Scientist: The target is a DUF4258 domain-containing protein from a Candidatus Pacearchaeota archaeon.

Target sequence: MKIILTQHVKEQMEERGISEDEIINTIKYPENTRKIDELYYAQKKTAQGTIEVVYEKQSYIKVITVYPL

Starting binder: MSDKEKIKEMIDLFLENASAFMEYATKKGDPLALKLQPIGIRMISKMDDEGLSSEELAEYILKNNESAAKILLGSYDFFLEVIEEAKKEAEQ

In silico complex, binder last:
């Protein structure tokens, strides 16, 4: 499974202290997932609280944004 | 301000405040803010895919996506208010 992070996501990871592993785990093993207009919104509780990862799925996964809930 | 300048401003503000906006929209459940969420997400994705500036994306939207342009322009004042509220909540 190929995952690409946008520049925006990389900035949010540094600002919020969210690791690439947390993003990958949220996509692979979500606690909740919803799909709206071909966008996937996956949620998972981390040590610092619940995060939501928004991604597109084509031949690869493009992570567009991430934020705490 | 021209329609392009308004849309460019909205794109710039969304990029600078995306996390705050997304959190605000989700927590408050405001229908218009929730409607703007996927539009903003697709703008980030398209800019990244094509290496577009916010000015180039604003021009593209006006020329090629009348539906999105109408929603963005009709929401301009509301979007500015939401961005300011989202920024205040993120600072707390």
């Amino acid at each position: 499974m190929k995952i690409i992070l946008t520049q925006h996501v990389k900035e949010q990871m540094e600002e919020r202290g969210i690791s690439e592993d947390e993003i990958i785990n949220t996509i692979k093993y979500p606690e909740n997932t919803r799909k709206i207009d071909e966008l996937y919104y996956a949620q998972k509780k981390t040590a610092q609280g619940t995060i939501e990862v928004v991604y597109e799925k084509q031949s690869y996964i493009k992570v567009i944004t991430v934020y705490p809930l | 301000m021209s329609d392009k300048e308004k849309i460019k401003e909205m794109i710039d503000l969304f990029l600078e405040n995306a996390s705050a906006f997304m959190e605000y929209a989700t927590k408050k459940g405001d229908p218009l803010a929730l409607k703007l969420q996927p539009i903003g997400i697709r703008m980030i994705s398209k800019m990244d895919d094509e290496g577009l500036s916010s000015e180039e994306l604003a021009e593209y939207i006006l020329k090629n996506n009348e539906s999105a342009a109408k929603i963005l322009l009709g929401s301009y004042d509301f979007f500015l208010e939401v961005i300011e509220e989202a920024k205040k909540e993120a600072e707390q």

All structures and outcomes here are computed predictions, not laboratory measurements.

The first step is R42K, in the binder's second helix. What happens?

Colleague: Affinity is expected to stay about the same. R42 hydrogen-bonds to the backbone of target D37, whereas lysine rests against target L39. Binder S19 also gains a hydrogen bond to target R16. The changes may offset each other, and the starting design remains the baseline.

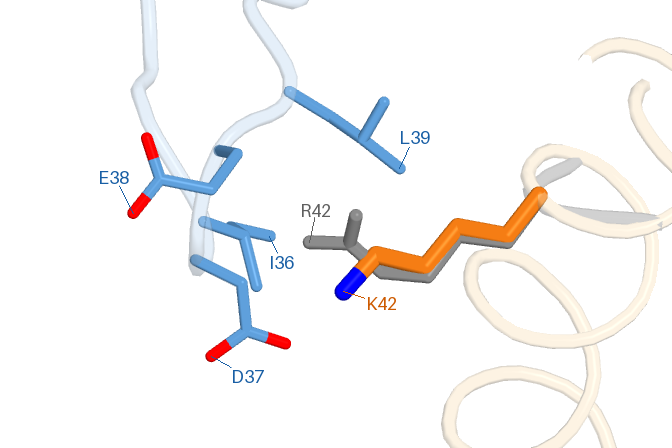
Binder swap R42K near target D37 and L39, with the old side chain gray, the new one orange and target residues blue. Only one of the repeated predictions is pictured each time, with dashes for its possible hydrogen bonds; some don't hold up in repeat predictions, and the text doesn't count them.

Scientist: What about A18Q with M22S, both in the first helix?

Colleague: This is expected to be a much stronger binder, and it becomes the baseline. A18 only grazes target H8, but glutamine reaches target T65 and Y67, hydrogen-bonding to T65. S22 keeps methionine's contact with Y67 and adds a hydrogen bond to target E52. Binder S19 and E23 settle against target Y67 and L69, though S19 and S45 lose some earlier hydrogen bonds. Polar groups seem to suit these target strands, but neither swap can take the credit alone.

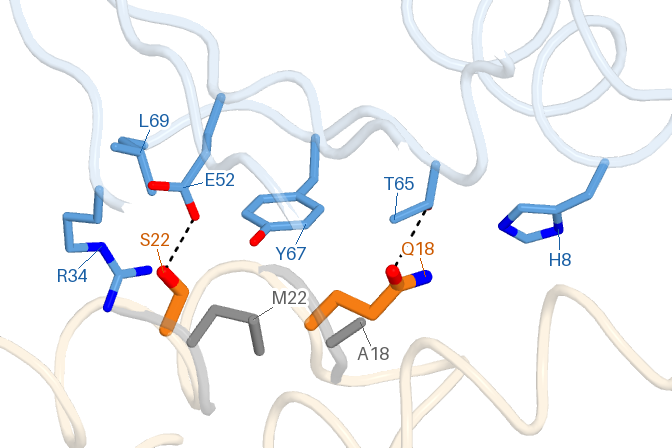
A18Q and M22S near target E52, T65 and Y67, with the old binder laid onto the new pose.

Scientist: Next come S19E in the first helix and Q37F in the second.

Colleague: Together they are expected to reduce affinity sharply. E19 forms a salt bridge with target R16 but loses serine's hydrogen bond to the backbone of target P68. F37 lies against target Y41 and Y67, yet cannot make glutamine's hydrogen bond to target R34. Binder E23, I41 and D48 also lose contacts, so the new interactions may come at the expense of the wider fit. The baseline stays.

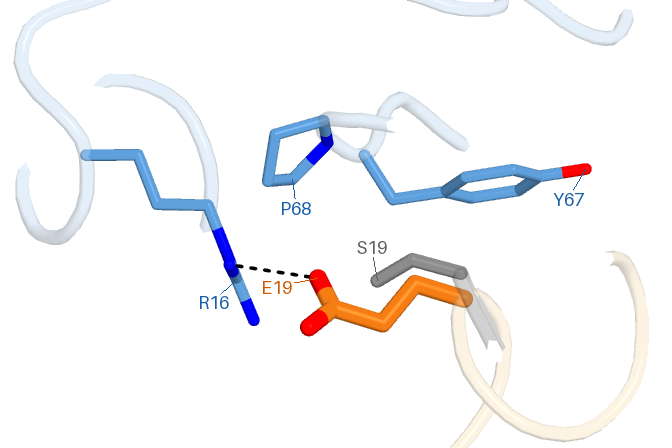
S19E beside target R16, Y67 and P68.

Scientist: And S19D with P38D, in the second helix?

Colleague: The pair is expected to make a far weaker binder, so neither is kept. In the baseline, S19 touches target Y67 and bonds to the P68 backbone, while binder P38 sits against target I36. The variant has no reliable predicted placement, so its contacts can't be read. Added negative charge near target D37 and E38 is one possible cause.

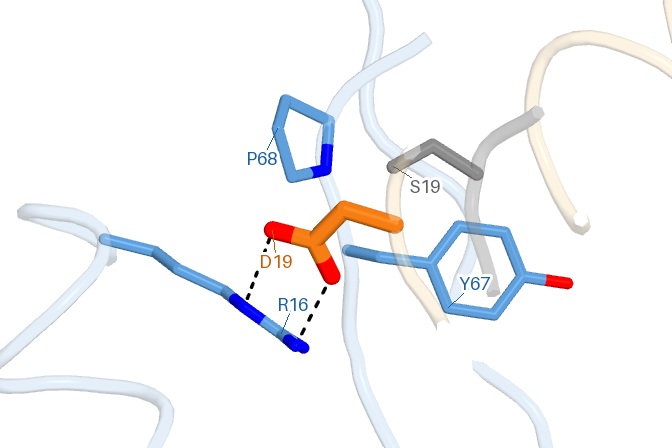
S19D with target R16, Y67 and P68.

Scientist: How do P38E and D49E fare, both in the second helix?

Colleague: They are expected to reduce affinity greatly, and the baseline holds. The swaps replace the proline touching target I36 and lengthen the aspartate that pairs with target K62. How this variant would dock is uncertain. Another acid at binder position 38 is suspect, but D49E may contribute too.

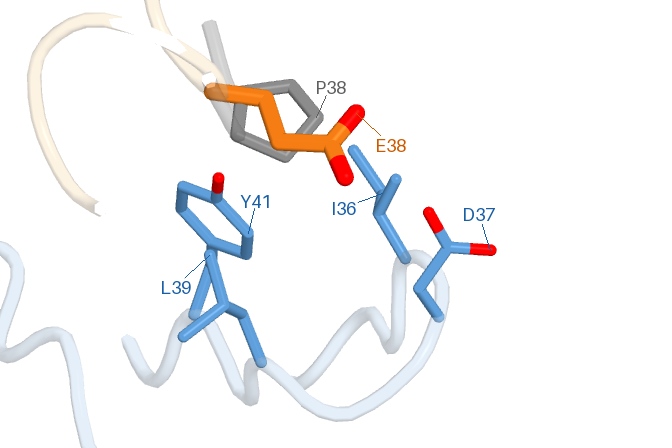
P38E with target I36, D37, L39 and Y41.

Scientist: What if first-helix E23P is combined with D49F?

Colleague: That is expected to be a weaker binder, so both are dropped. F49 touches target T6 and K62 but has no charge to preserve the K62 salt bridge. P23 contacts target Y67 where glutamate met L69, and proline can strain a helix. Binder T26 gains hydrogen bonds to target R34 and E52, while S22 loses its bond to E52, and Q18 and S19 come away from Y67. Either swap could be responsible.

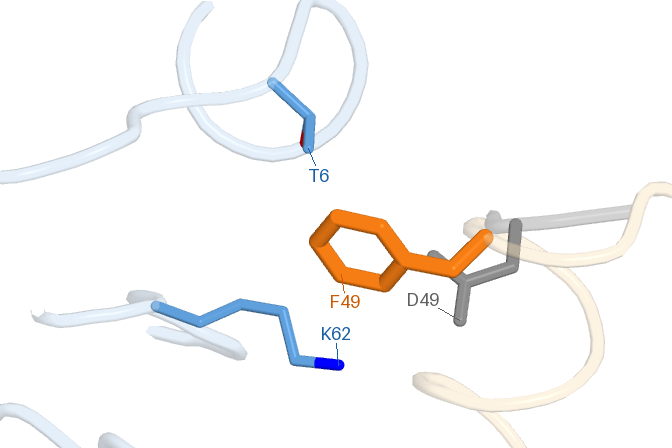
D49F beside target T6 and K62.

Scientist: Now Q37L and D48E, both in the second helix.

Colleague: Reduced affinity is expected, and the baseline is unchanged. L37 still leans on target Y41 but gives up the hydrogen bond to target R34. D48 bonds to the backbone of target Q7 and H8, whereas the longer glutamate bonds to T6 and touches H8. Aspartate's shorter reach may suit the start of that target helix, though this step can't separate the swaps.

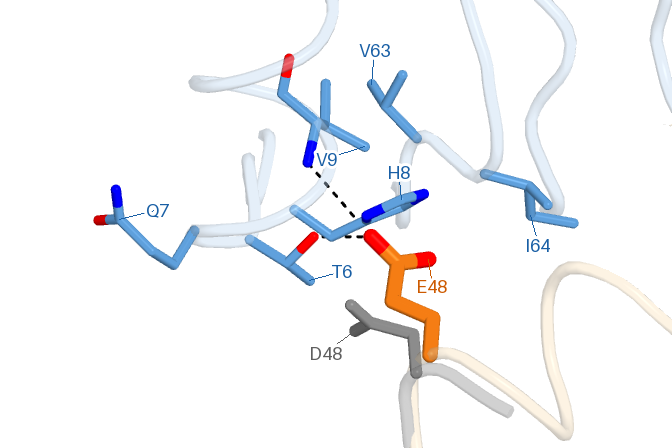
D48E near target T6, Q7 and H8.

Scientist: Back in the first helix, what do Q18M and S19I do?

Colleague: A much weaker binder is expected, and they aren't carried forward. Q18 hydrogen-bonds to target T65, and S19 to the backbone of target P68. Hydrophobic side chains are poor substitutes for such bonds, which may explain the result, but the modelled arrangement is too uncertain to show what replaces them.

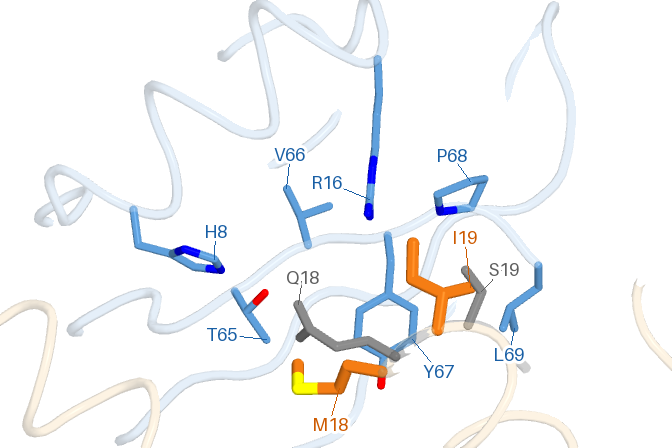
Q18M and S19I near target T65, Y67 and P68, with the variant laid onto the earlier design's pose.

Scientist: What does P38D do by itself?

Colleague: It is expected to reduce affinity severely, so proline stays in the baseline. No dependable binding arrangement emerges, and here a single swap is enough. Aspartate puts a charge where proline touched the hydrophobic target I36, close to the acidic target D37 and E38. Repulsion is a reasonable inference, and it fits both earlier steps with an acid here.

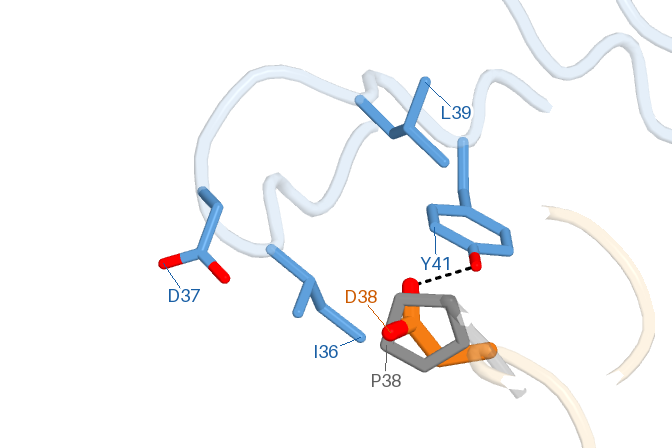
P38D with target I36, D37, L39 and Y41.

Scientist: And R42K on the present baseline?

Colleague: This time it is expected to give a weaker binder, and arginine is retained. R42 now both touches target L39 and bonds to the backbone of target D37; lysine keeps only the L39 contact. In the starting design that contact was a gain, perhaps offsetting the lost bond. Here lysine seems to offer nothing in exchange.

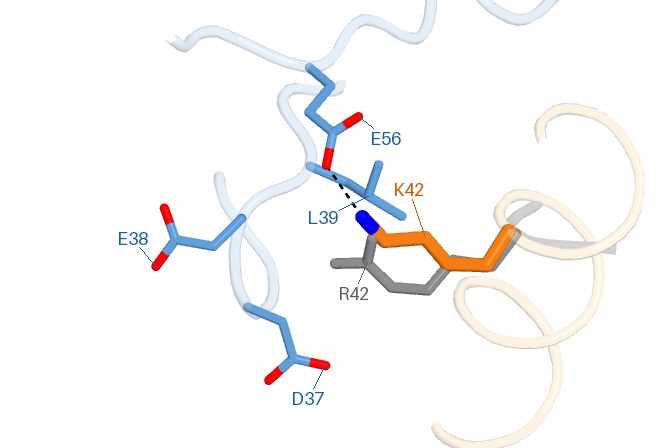
R42K near target D37, L39 and E56.

Scientist: How about L15M in the first helix with D48L?

Colleague: They are expected to reduce affinity by a large margin, leaving the baseline as it is. L15 only brushes target H8, but D48 bonds to the backbone of target Q7 and H8, which leucine's side chain cannot do. That loss is a plausible cause, although the variant can't be placed reliably and L15M may matter too.

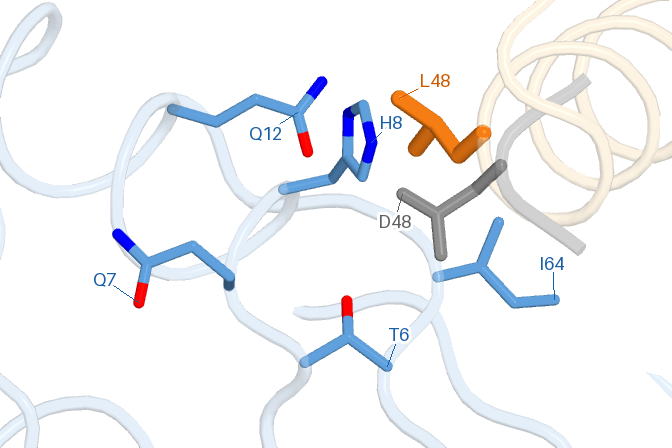
D48L with target T6, Q7 and H8.

Scientist: Next is T26Q, in the first helix, with P38T.

Colleague: These are expected to enhance affinity, and both enter the baseline. T26 hardly reaches target R34, while Q26 lies along R34 and I36 and hydrogen-bonds to R34 through its own backbone. T38 trades proline's I36 contact for target D37 and L39, hydrogen-bonding to D37. A neutral hydroxyl plausibly suits this acidic loop where a carboxylate does not. Binder R42 also gains a salt bridge with target E56. How the benefit divides between the swaps is unknown.

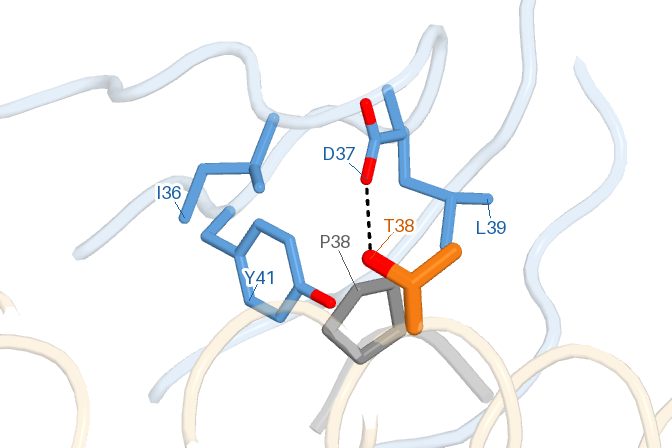
P38T beside target I36, D37 and L39.

Scientist: What happens with I44F and D49Y in the second helix?

Colleague: The result is expected to be a far weaker binder, and neither is adopted. I44 fits against target H8 and I64, and D49 pairs with target K62. The rings may crowd the interface, and tyrosine lacks the charge for that salt bridge. With no trustworthy model of the complex, both explanations are tentative.

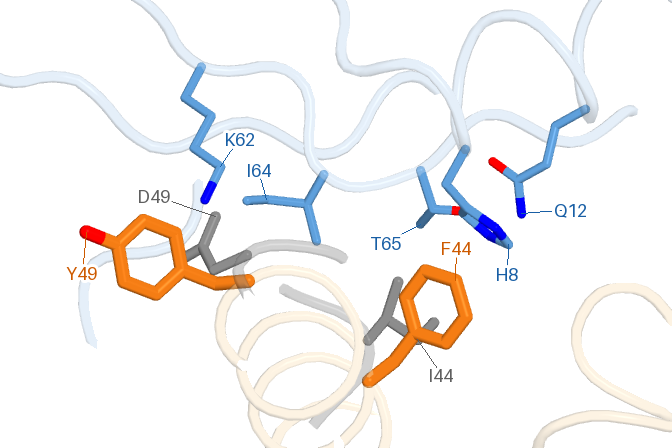
I44F and D49Y with target H8, K62 and I64.

Scientist: And Q26K alone?

Colleague: It is expected to enhance affinity, making this the new baseline. Lysine preserves the backbone hydrogen bond to target R34 and the contacts with R34 and I36, then adds a salt bridge to target E52. Binder E23 and Q37 gain hydrogen bonds to target Q43 and Y41, while binder I41 loses touch with Y41. E23 also ends up near the like-charged E52, so lysine's positive charge may help by easing that repulsion as well.

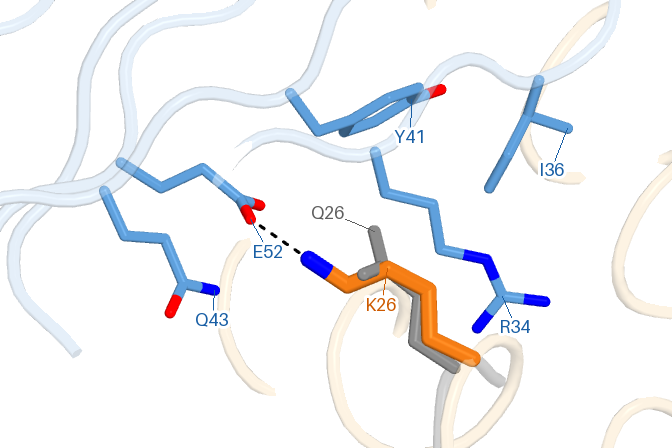
Q26K among target R34, I36 and E52.

Scientist: What about Q18M with I41L, in the second helix?

Colleague: A steep reduction in affinity is expected, so the baseline stands. Methionine lacks the amide with which Q18 bonds to target T65. I41 nestles among target L39, V54 and I64, where leucine's different branching might fit less well. The predicted placement is too doubtful to tell which matters.

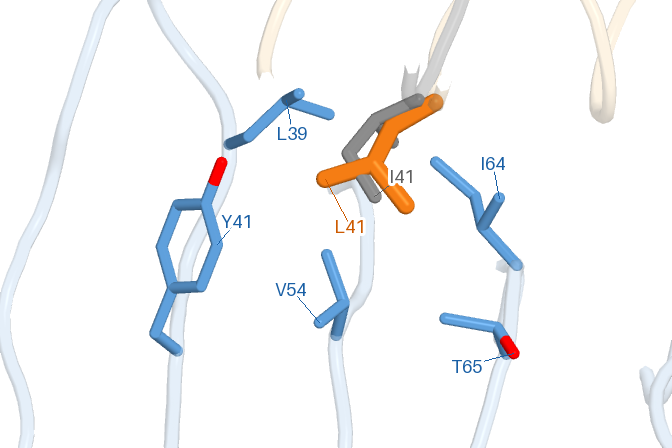
I41L with target L39, V54 and I64.

Scientist: And Q18A with S22I?

Colleague: That variant is expected to be a much weaker binder and is set aside. A18 makes no lasting contact, forfeiting glutamine's hold on target T65 and Y67. I22 rests on target Y41 and Y67 but loses serine's hydrogen bonds to E52 and Y67. Binder S19, E23 and K26 lose hydrogen bonds too, although S45 gains some. Much of the first helix's polar network seems to depend on this pair.

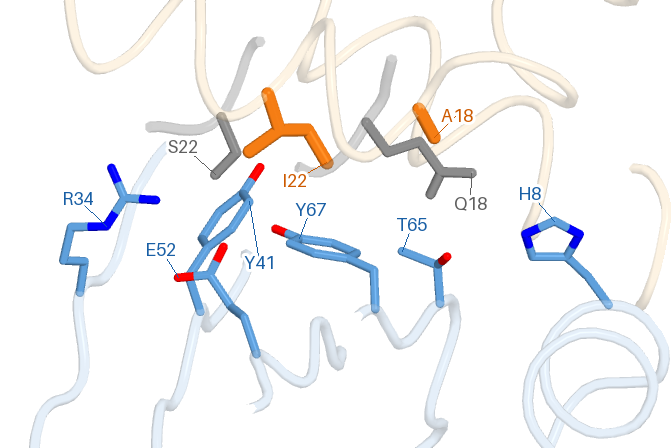
Q18A and S22I near target Y41, E52, T65 and Y67.

Scientist: Which design comes out best overall?

Colleague: The one carrying A18Q, M22S, T26K and P38T. It is expected to be a much stronger binder than the start, and its interface is modelled with confidence.

Final binder: MSDKEKIKEMIDLFLENQSAFSEYAKKKGDPLALKLQTIGIRMISKMDDEGLSSEELAEYILKNNESAAKILLGSYDFFLEVIEEAKKEAEQ

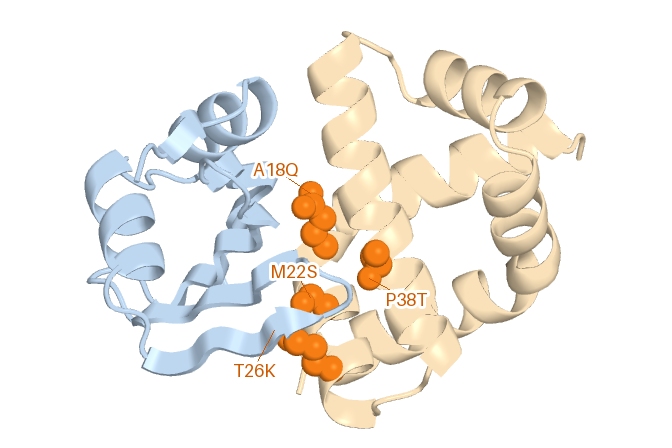
The final complex, with the target pale blue, the binder pale orange and side chains that differ from the start as orange spheres.

Scientist: So what does this target want from a binder?

Colleague: On the first helix, the predictions favor hydrogen-bonding side chains around target Y67: Q18 for target T65, a small S19 for the P68 backbone, and S22 for E52 and Y67. A long, positive K26 spans target R34 and I36 and pairs with E52.

On the second helix, they favor I41 and I44 over the hydrophobic patch around target I64, bordered by polar residues. Binder Q37 bonds to target Y41, neutral T38 to D37, and R42 to the D37 backbone and E56. The short D48 holds the backbone of target Q7 and H8, while S45 and D49 engage target K62.

The clearest things to avoid are an acid at binder position 38 and, in the improved interface, lysine at 42. The predictions also disfavor hydrophobic replacements at 18, 19, 22, 37, 48 and 49, acids at 19, and longer acids at 48 and 49. Those changes, like the swaps at 41 and 44, appear only in pairs, so their individual costs remain uncertain.